Scientist: The target is a BLUF domain-containing protein from Acinetobacter.

Target sequence: MESVRLLYVSKIKNIDSNLKKDLIKILDEAVDFNYRNDIRGVLYYGHGYFVQCLEGQKHTIDDLFYNKIVKDERHINCEILYYTQCENQFFSQWSMKFSPINQNISDFFMKYHLEEFNPYLLTAETVEKFVSVLAGEPEYDVQAYVS

Starting minibinder: MSEEVKEFIKELLEKSVEILKGYGVEITPEEVDKLLRKLLPDRPLNDDEIVAAFLSAFSEFLGAQIDRVKALKKELEEAQ

Backbone model:
Amino acid sequence: MESVRLLYVSKIKNIDSNLKKDLIKILDEAVDFNYRNDIRGVLYYGHGYFVQCLEGQKHTIDDLFYNKIVKDERHINCEILYYTQCENQFFSQWSMKFSPINQNISDFFMKYHLEEFNPYLLTAETVEKFVSVLAGEPEYDVQAYVS
Amino acid sequence: MSEEVKEFIKELLEKSVEILKGYGVEITPEEVDKLLRKLLPDRPLNDDEIVAAFLSAFSEFLGAQIDRVKALKKELEEAQ
């Protein structure tokens, strides 16, 4: 029973009119895969950058990252900034977050002087704090509305 | 809101119905739209904020529905 938490950063390959379609496709693929494999976390997009924190069993997370995420054509320069064995679950589900809406994340970039909201500037100390910010974002009070 | 954003929302709603149907949840695009709009920030949003708000709300809504389906299945199994 070995659970890990992995954070990576990457840059979107093309900022063009298809960004919205790419995000819908990412959501569709991630929800299905993450549900089937007990993967939790957050995918953040802002200012041309992706940041994702993934939580789950080591084999599953390693396989997802090295065999799917690194090879995904929708981004480049994929780099792991944080990888640890975890005893506690930080994320209850997998969700998406974005710079224009999730202000706590934007505030973090400003607080730690990450110029142009560039997550590659995260250090070993600040990335650990950033993981906590990603996990601590207020979640919507969503009730099941199945008719 | 621009026509581009309206098309995005329509595409997202249709995808939502498709995903939820795969998990045994029957819901119309109109019902999803109504539910997602309840989750949006209670303030004026520009087009980029609308896109982000809908995507964020949708990702959390789907997660909650899937977790609810998992929880109901577990309860039924334990009641046997």

All structures here are modelled, and all effects on binding are predicted from them rather than measured.

The first trial is R43L, in a binder loop where the arginine only grazes target P100 and I101. What happens?

Colleague: Predicted affinity falls, so the starting design stays. Leucine makes no steady contact with the target, and a hydrophobic side chain with no partner probably suits this loop less well than a charged one.

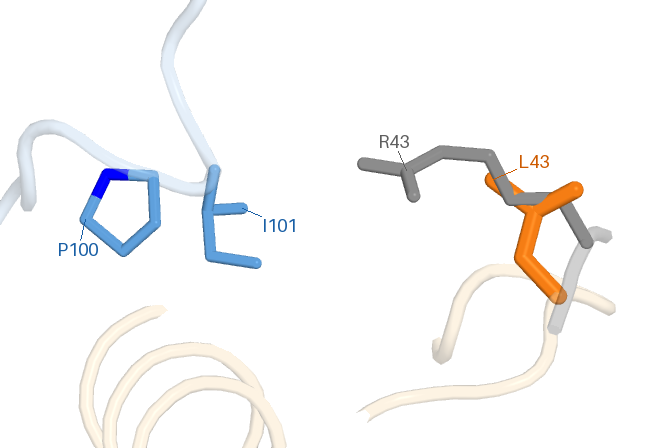
R43L near target P100 and I101, with the old side chain gray, the new one orange and target residues blue. These views use one predicted model apiece and draw its polar contacts as dashes; the text follows the consensus of the predictions, so the two can differ.

Scientist: In binder helix 2, L39 rests against target Y140 and V142. What does L39E do?

Colleague: Predicted affinity is about the same, and the mutation is not kept. Glutamate gives up those contacts, and binder L35 leaves target Y145, which suggests that these helix 2 contacts contribute little.

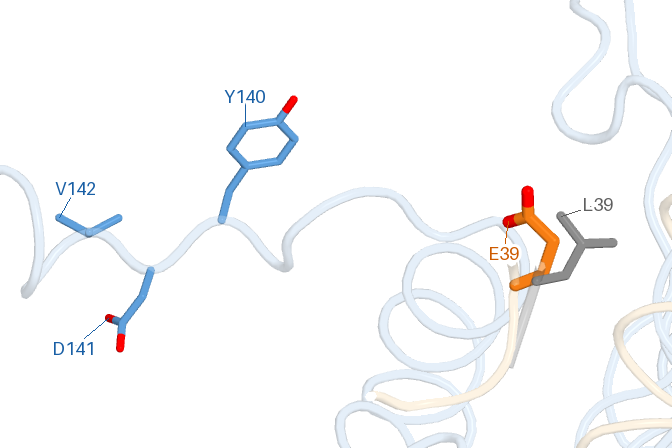
L39E with target Y140, D141 and V142.

Scientist: G63T adds a side chain in binder helix 3, where glycine just reaches target Q93. How does it fare?

Colleague: It underperforms in silico. Threonine sits against target Q93, and binder Y23 gains a hydrogen bond to target D32, so the contacts don't explain the drop. A beta-branched residue may fit this stretch of helix poorly.

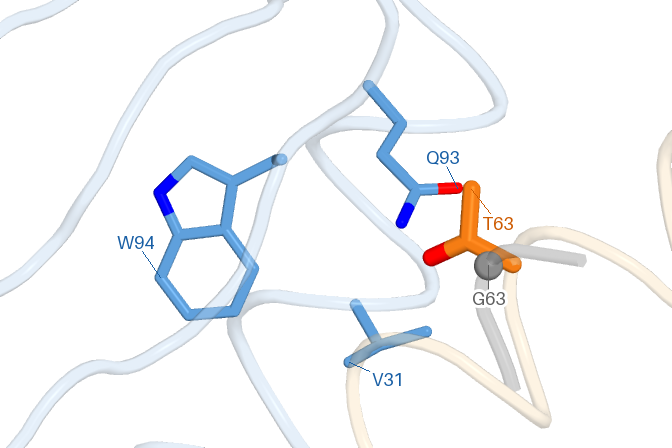
G63T with target V31, Q93 and W94.

Scientist: And L12S, in binder helix 1? The leucine lightly brushes target I24 and L27.

Colleague: That lowers predicted affinity. Serine keeps only a faint contact with target I24, and neighboring binder E11 loses its hold on that residue. Leucine's hydrophobic bulk may help position the helix.

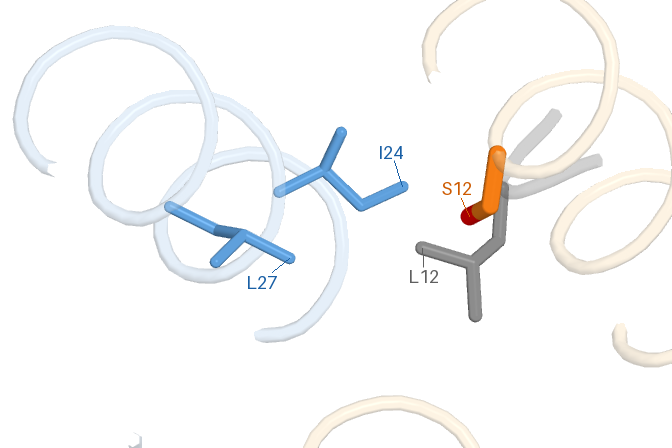
L12S with target I24 and L27.

Scientist: Binder E11 itself lies against target I24. What comes of E11G?

Colleague: Predicted affinity falls. Glycine has no steady target contact, and although the binder loop gains contacts with target P100 and I101, others are lost. Removing the side chain probably costs both packing and helix stability.

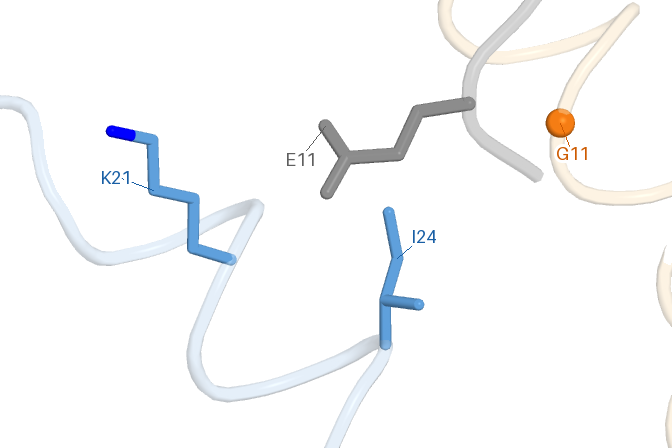
E11G with target K21 and I24.

Scientist: D48E lengthens an acidic side chain in binder helix 3 that has no lasting contact with the target. What is the result?

Colleague: Predicted affinity rises sharply, making this the best design so far. Glutamate reaches target P100, while binder V25 and I27 pick up target Y145. The charge is unchanged, so the likely benefits are the extra methylene's reach and glutamate's greater preference for helices.

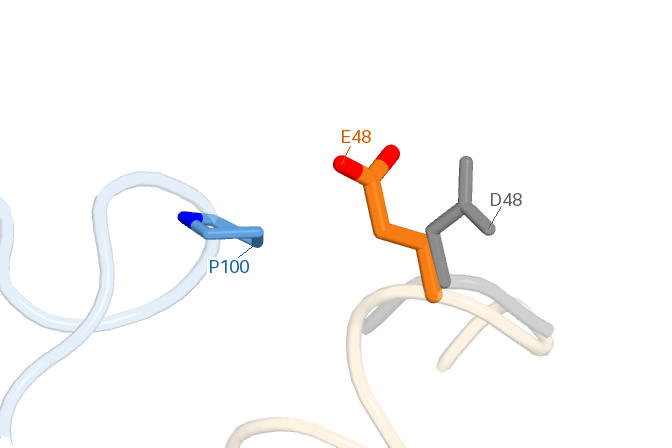
D48E with target P100.

Scientist: With E48 carried forward, how about A57V? That helix 3 alanine sits against target Y140.

Colleague: It underperforms the best design so far in silico. Valine still meets target Y140, but binder S56 loses that ring, and binder V25 and I27 lose target Y145. The branched side chain may be too bulky here.

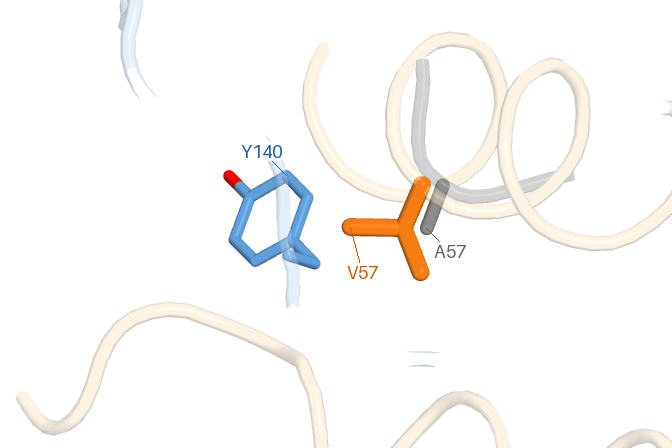
A57V with target Y140.

Scientist: Binder K15, in helix 1, touches target I24 and forms a salt bridge with target D28. What does K15L give?

Colleague: A fall in predicted affinity. Leucine still touches target D28 but cannot pair with its charge, and binder I19 loses contact with it. The missing salt bridge is the likely cost.

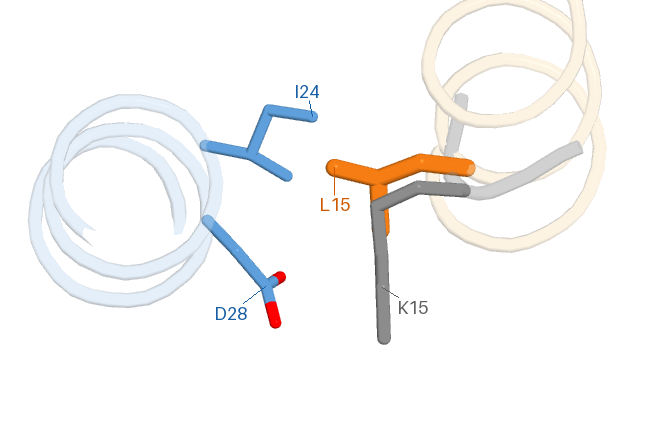
K15L with target I24 and D28.

Scientist: What about E60P, in binder helix 3? The glutamate contacts target Q93, S95, E139 and Y140, with a salt bridge to target K97 and a hydrogen bond to the Y140 backbone.

Colleague: Predicted affinity falls steeply. Proline merely skims target Q93 and S95, and both polar links disappear. Having no backbone amide hydrogen, it probably disrupts the helix too.

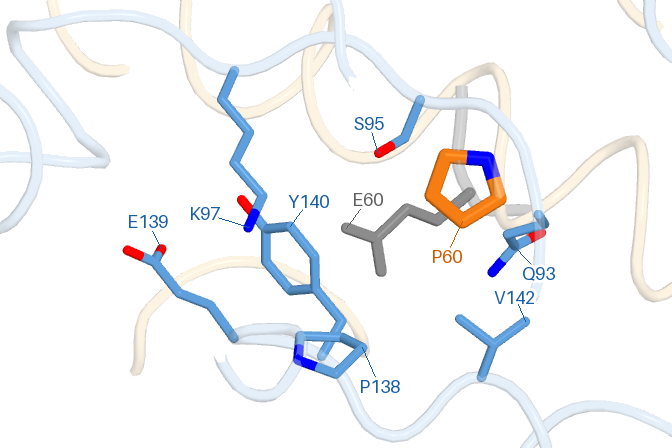
E60P with target Q93, S95, K97, E139 and Y140.

Scientist: Binder Y23, in helix 1, hydrogen-bonds to target D32. How does Y23K compare?

Colleague: It underperforms by a wide margin in silico. Lysine forms a salt bridge with target D32 and meets target Y35, but the binder shifts and loses contacts with target Y145 and V146. The aromatic ring may help seat the binder in a way that a charge pair cannot.

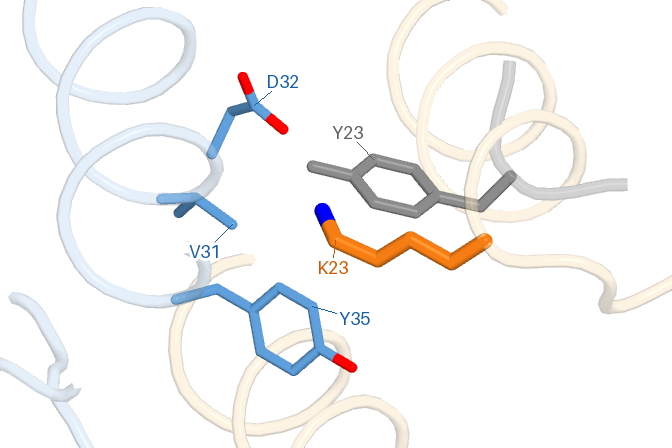
Y23K with target V31, D32 and Y35.

Scientist: F61I changes a binder helix 3 residue that leans on target V142. What follows?

Colleague: A large fall in predicted affinity. Isoleucine holds no steady target contact, and binder S56 and A57 both lose target Y140. The shorter, branched side chain probably cannot fill the space the ring occupies.

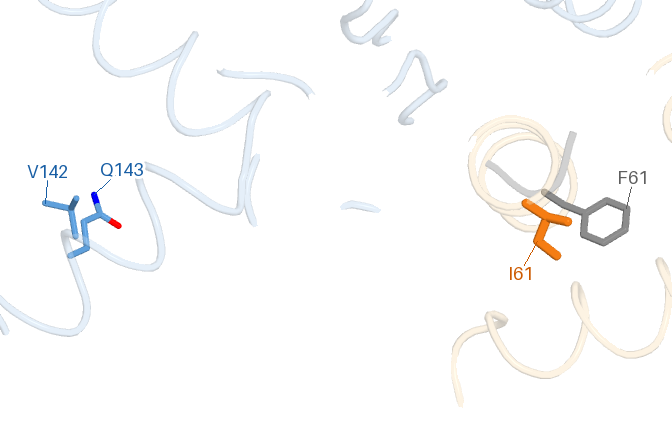
F61I with target V142 and Q143.

Scientist: Farther along helix 3, binder D67 lies against target Y35. What does D67L do?

Colleague: It outperforms in silico and joins E48 in the best design so far. Leucine keeps target Y35 and adds target Q93, though the binder loses contacts with target V146. A nonpolar, helix-favoring side chain plausibly suits the tyrosine ring better than a carboxylate does.

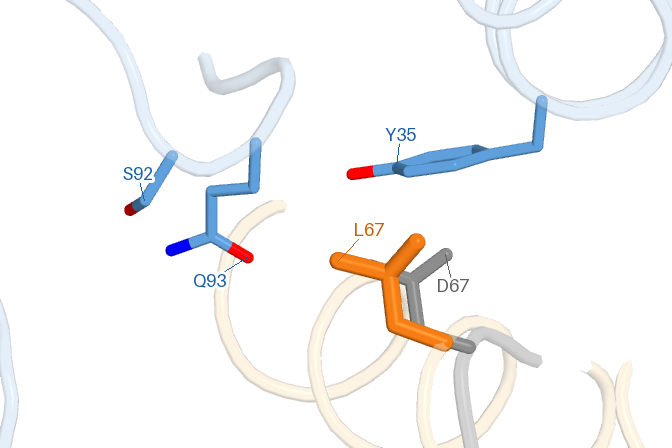
D67L with target Y35, S92 and Q93.

Scientist: In that design, binder Y23 only grazes target V31 and Y35. What if Y23F removes its hydroxyl?

Colleague: Predicted affinity holds roughly level, so tyrosine stays. Phenylalanine settles against target V31, D32, Y35 and R36, while some contacts elsewhere go. Taken with Y23K, this suggests the ring matters more than the hydroxyl.

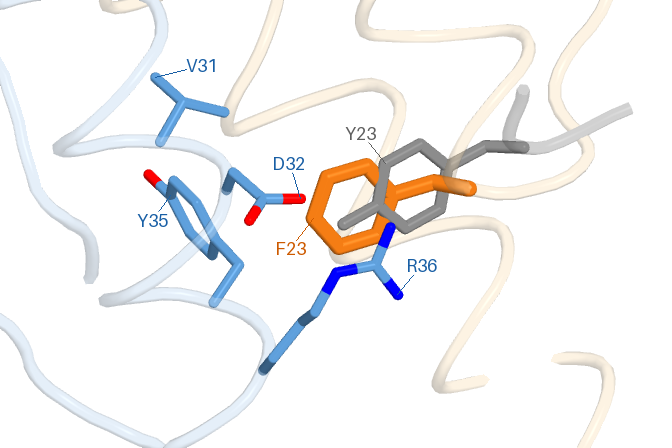
Y23F with target V31, D32, Y35 and R36.

Scientist: Binder L12 now rests on target I24. How does the L12N trial turn out?

Colleague: Predicted affinity falls. Asparagine still touches target I24, but binder E4 loses its salt bridge to target K20, and binder E11 and E48 lose target I24 and P100, respectively. As with serine, a polar residue seems a poor substitute for leucine.

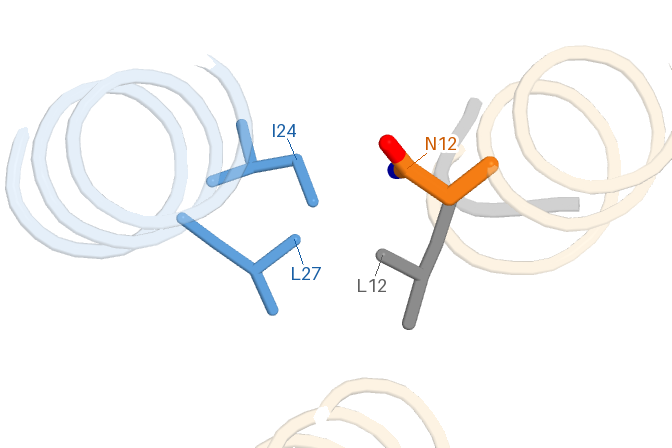
L12N with target I24 and L27.

Scientist: In helix 3, binder S56 hydrogen-bonds to the backbone of target M96 and touches target F98 and Y140. And S56D?

Colleague: In silico it underperforms badly. Aspartate loses that bond and makes only glancing contact with target M96, K97, I101 and N102. This site beside the target strand probably needs a small, neutral group that can donate a hydrogen bond.

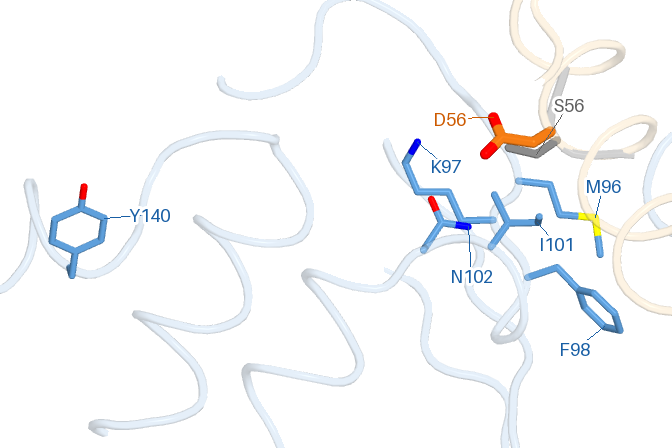
S56D with target M96, K97, F98, I101, N102 and Y140.

Scientist: F58A removes a ring from binder helix 3 that just brushes target L27. What is the effect?

Colleague: Predicted affinity rises, and A58 joins E48 and L67 in the best design so far. Alanine likewise only brushes target L27. The backbone of binder E60 gains a hydrogen bond to target Q93, while contacts with target Y140 and Y145 are lost. The contacts offer no clear explanation, though less bulk may let the helix settle differently.

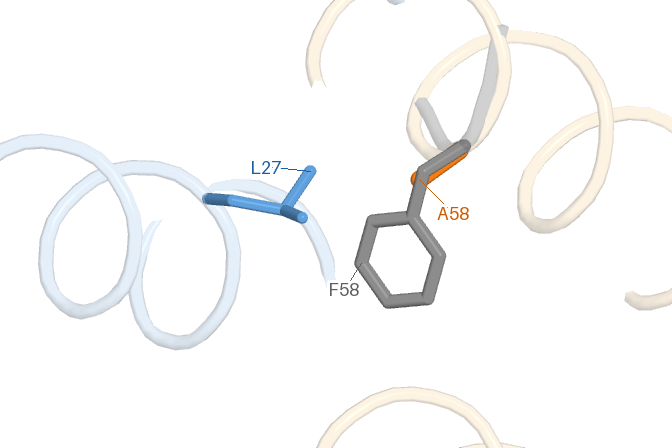
F58A with target L27.

Scientist: Binder V51, also in helix 3, sits against target K20. What about V51A?

Colleague: There is little change in predicted affinity, and valine is retained. Alanine scarcely reaches target K20, but binder L55 gains target L27 and M96, which may compensate.

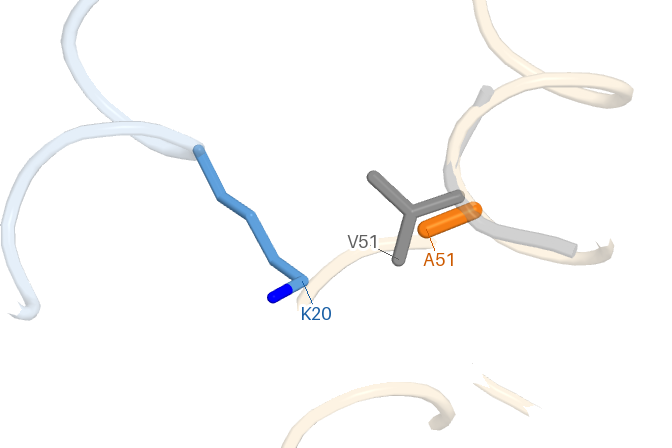
V51A with target K20.

Scientist: In helix 1, binder F8 lies across target K20 and I24. How does F8N do?

Colleague: It performs about equally in silico and is not carried forward. Asparagine keeps target K20, binder E4 loses its salt bridge there, and binder L55 picks up target I24. The ring appears dispensable in this design.

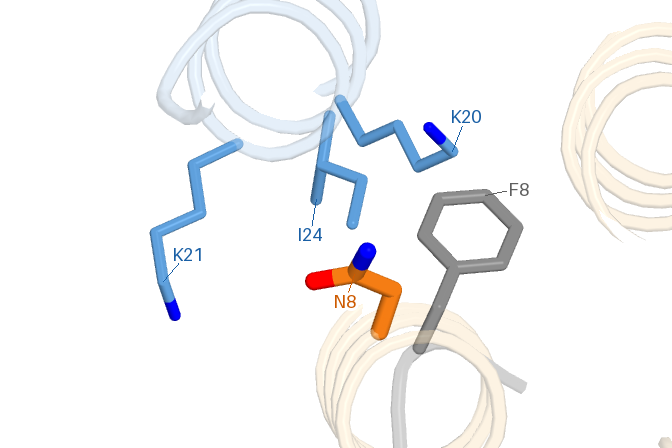
F8N with target K20, K21 and I24.

Scientist: Which design ranks highest overall?

Colleague: The one combining D48E, F58A and D67L. It far outperforms the start in silico, and its interface is predicted with confidence.

Its sequence: MSEEVKEFIKELLEKSVEILKGYGVEITPEEVDKLLRKLLPDRPLNDEEIVAAFLSAASEFLGAQILRVKALKKELEEAQ

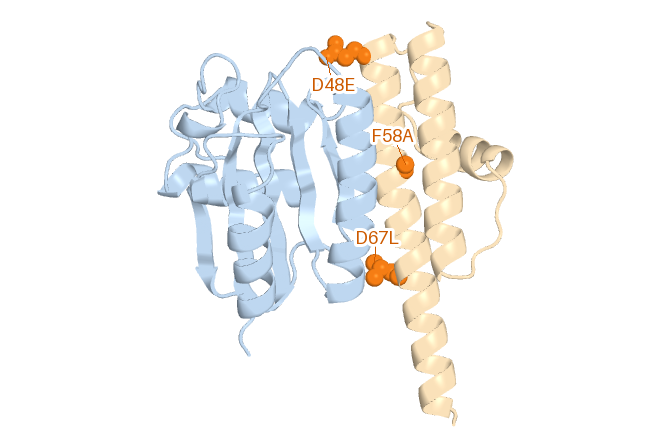
The final complex, with the target pale blue, the binder pale orange, and binder E48, A58 and L67 as orange spheres.

Scientist: So what does this target want from a binder?

Colleague: The predictions favor a helix laid along the target strand from S95 to F98. Small binder serines at 56 and 59 hydrogen-bond to the target M96 backbone, while nonpolar binder A52 and L55 cover target F98. At one end, glutamate at binder 48 reaches target P100. At the other, hydrophobic binder I66 and L67 meet target Y35, and binder K70 pairs with target D38. Of these binder positions, only 48, 56 and 67 are tested by mutation.

On binder helix 1, they favor a positive charge at 15 facing target D28, glutamate at 11 and leucine at 12 beside target I24, and an aromatic ring at 23. Elsewhere in the binder, they prefer small residues at 57, 58 and 63, and keeping R43, E60 and F61. Binder positions 8, 39 and 51 tolerate the substitutions tried.

The largest predicted penalties in the binder come from proline at 60, aspartate at 56, lysine at 23 and isoleucine at 61, so those are the changes to avoid. An added contact, even a salt bridge, need not raise predicted affinity when the rest of the interface loosens.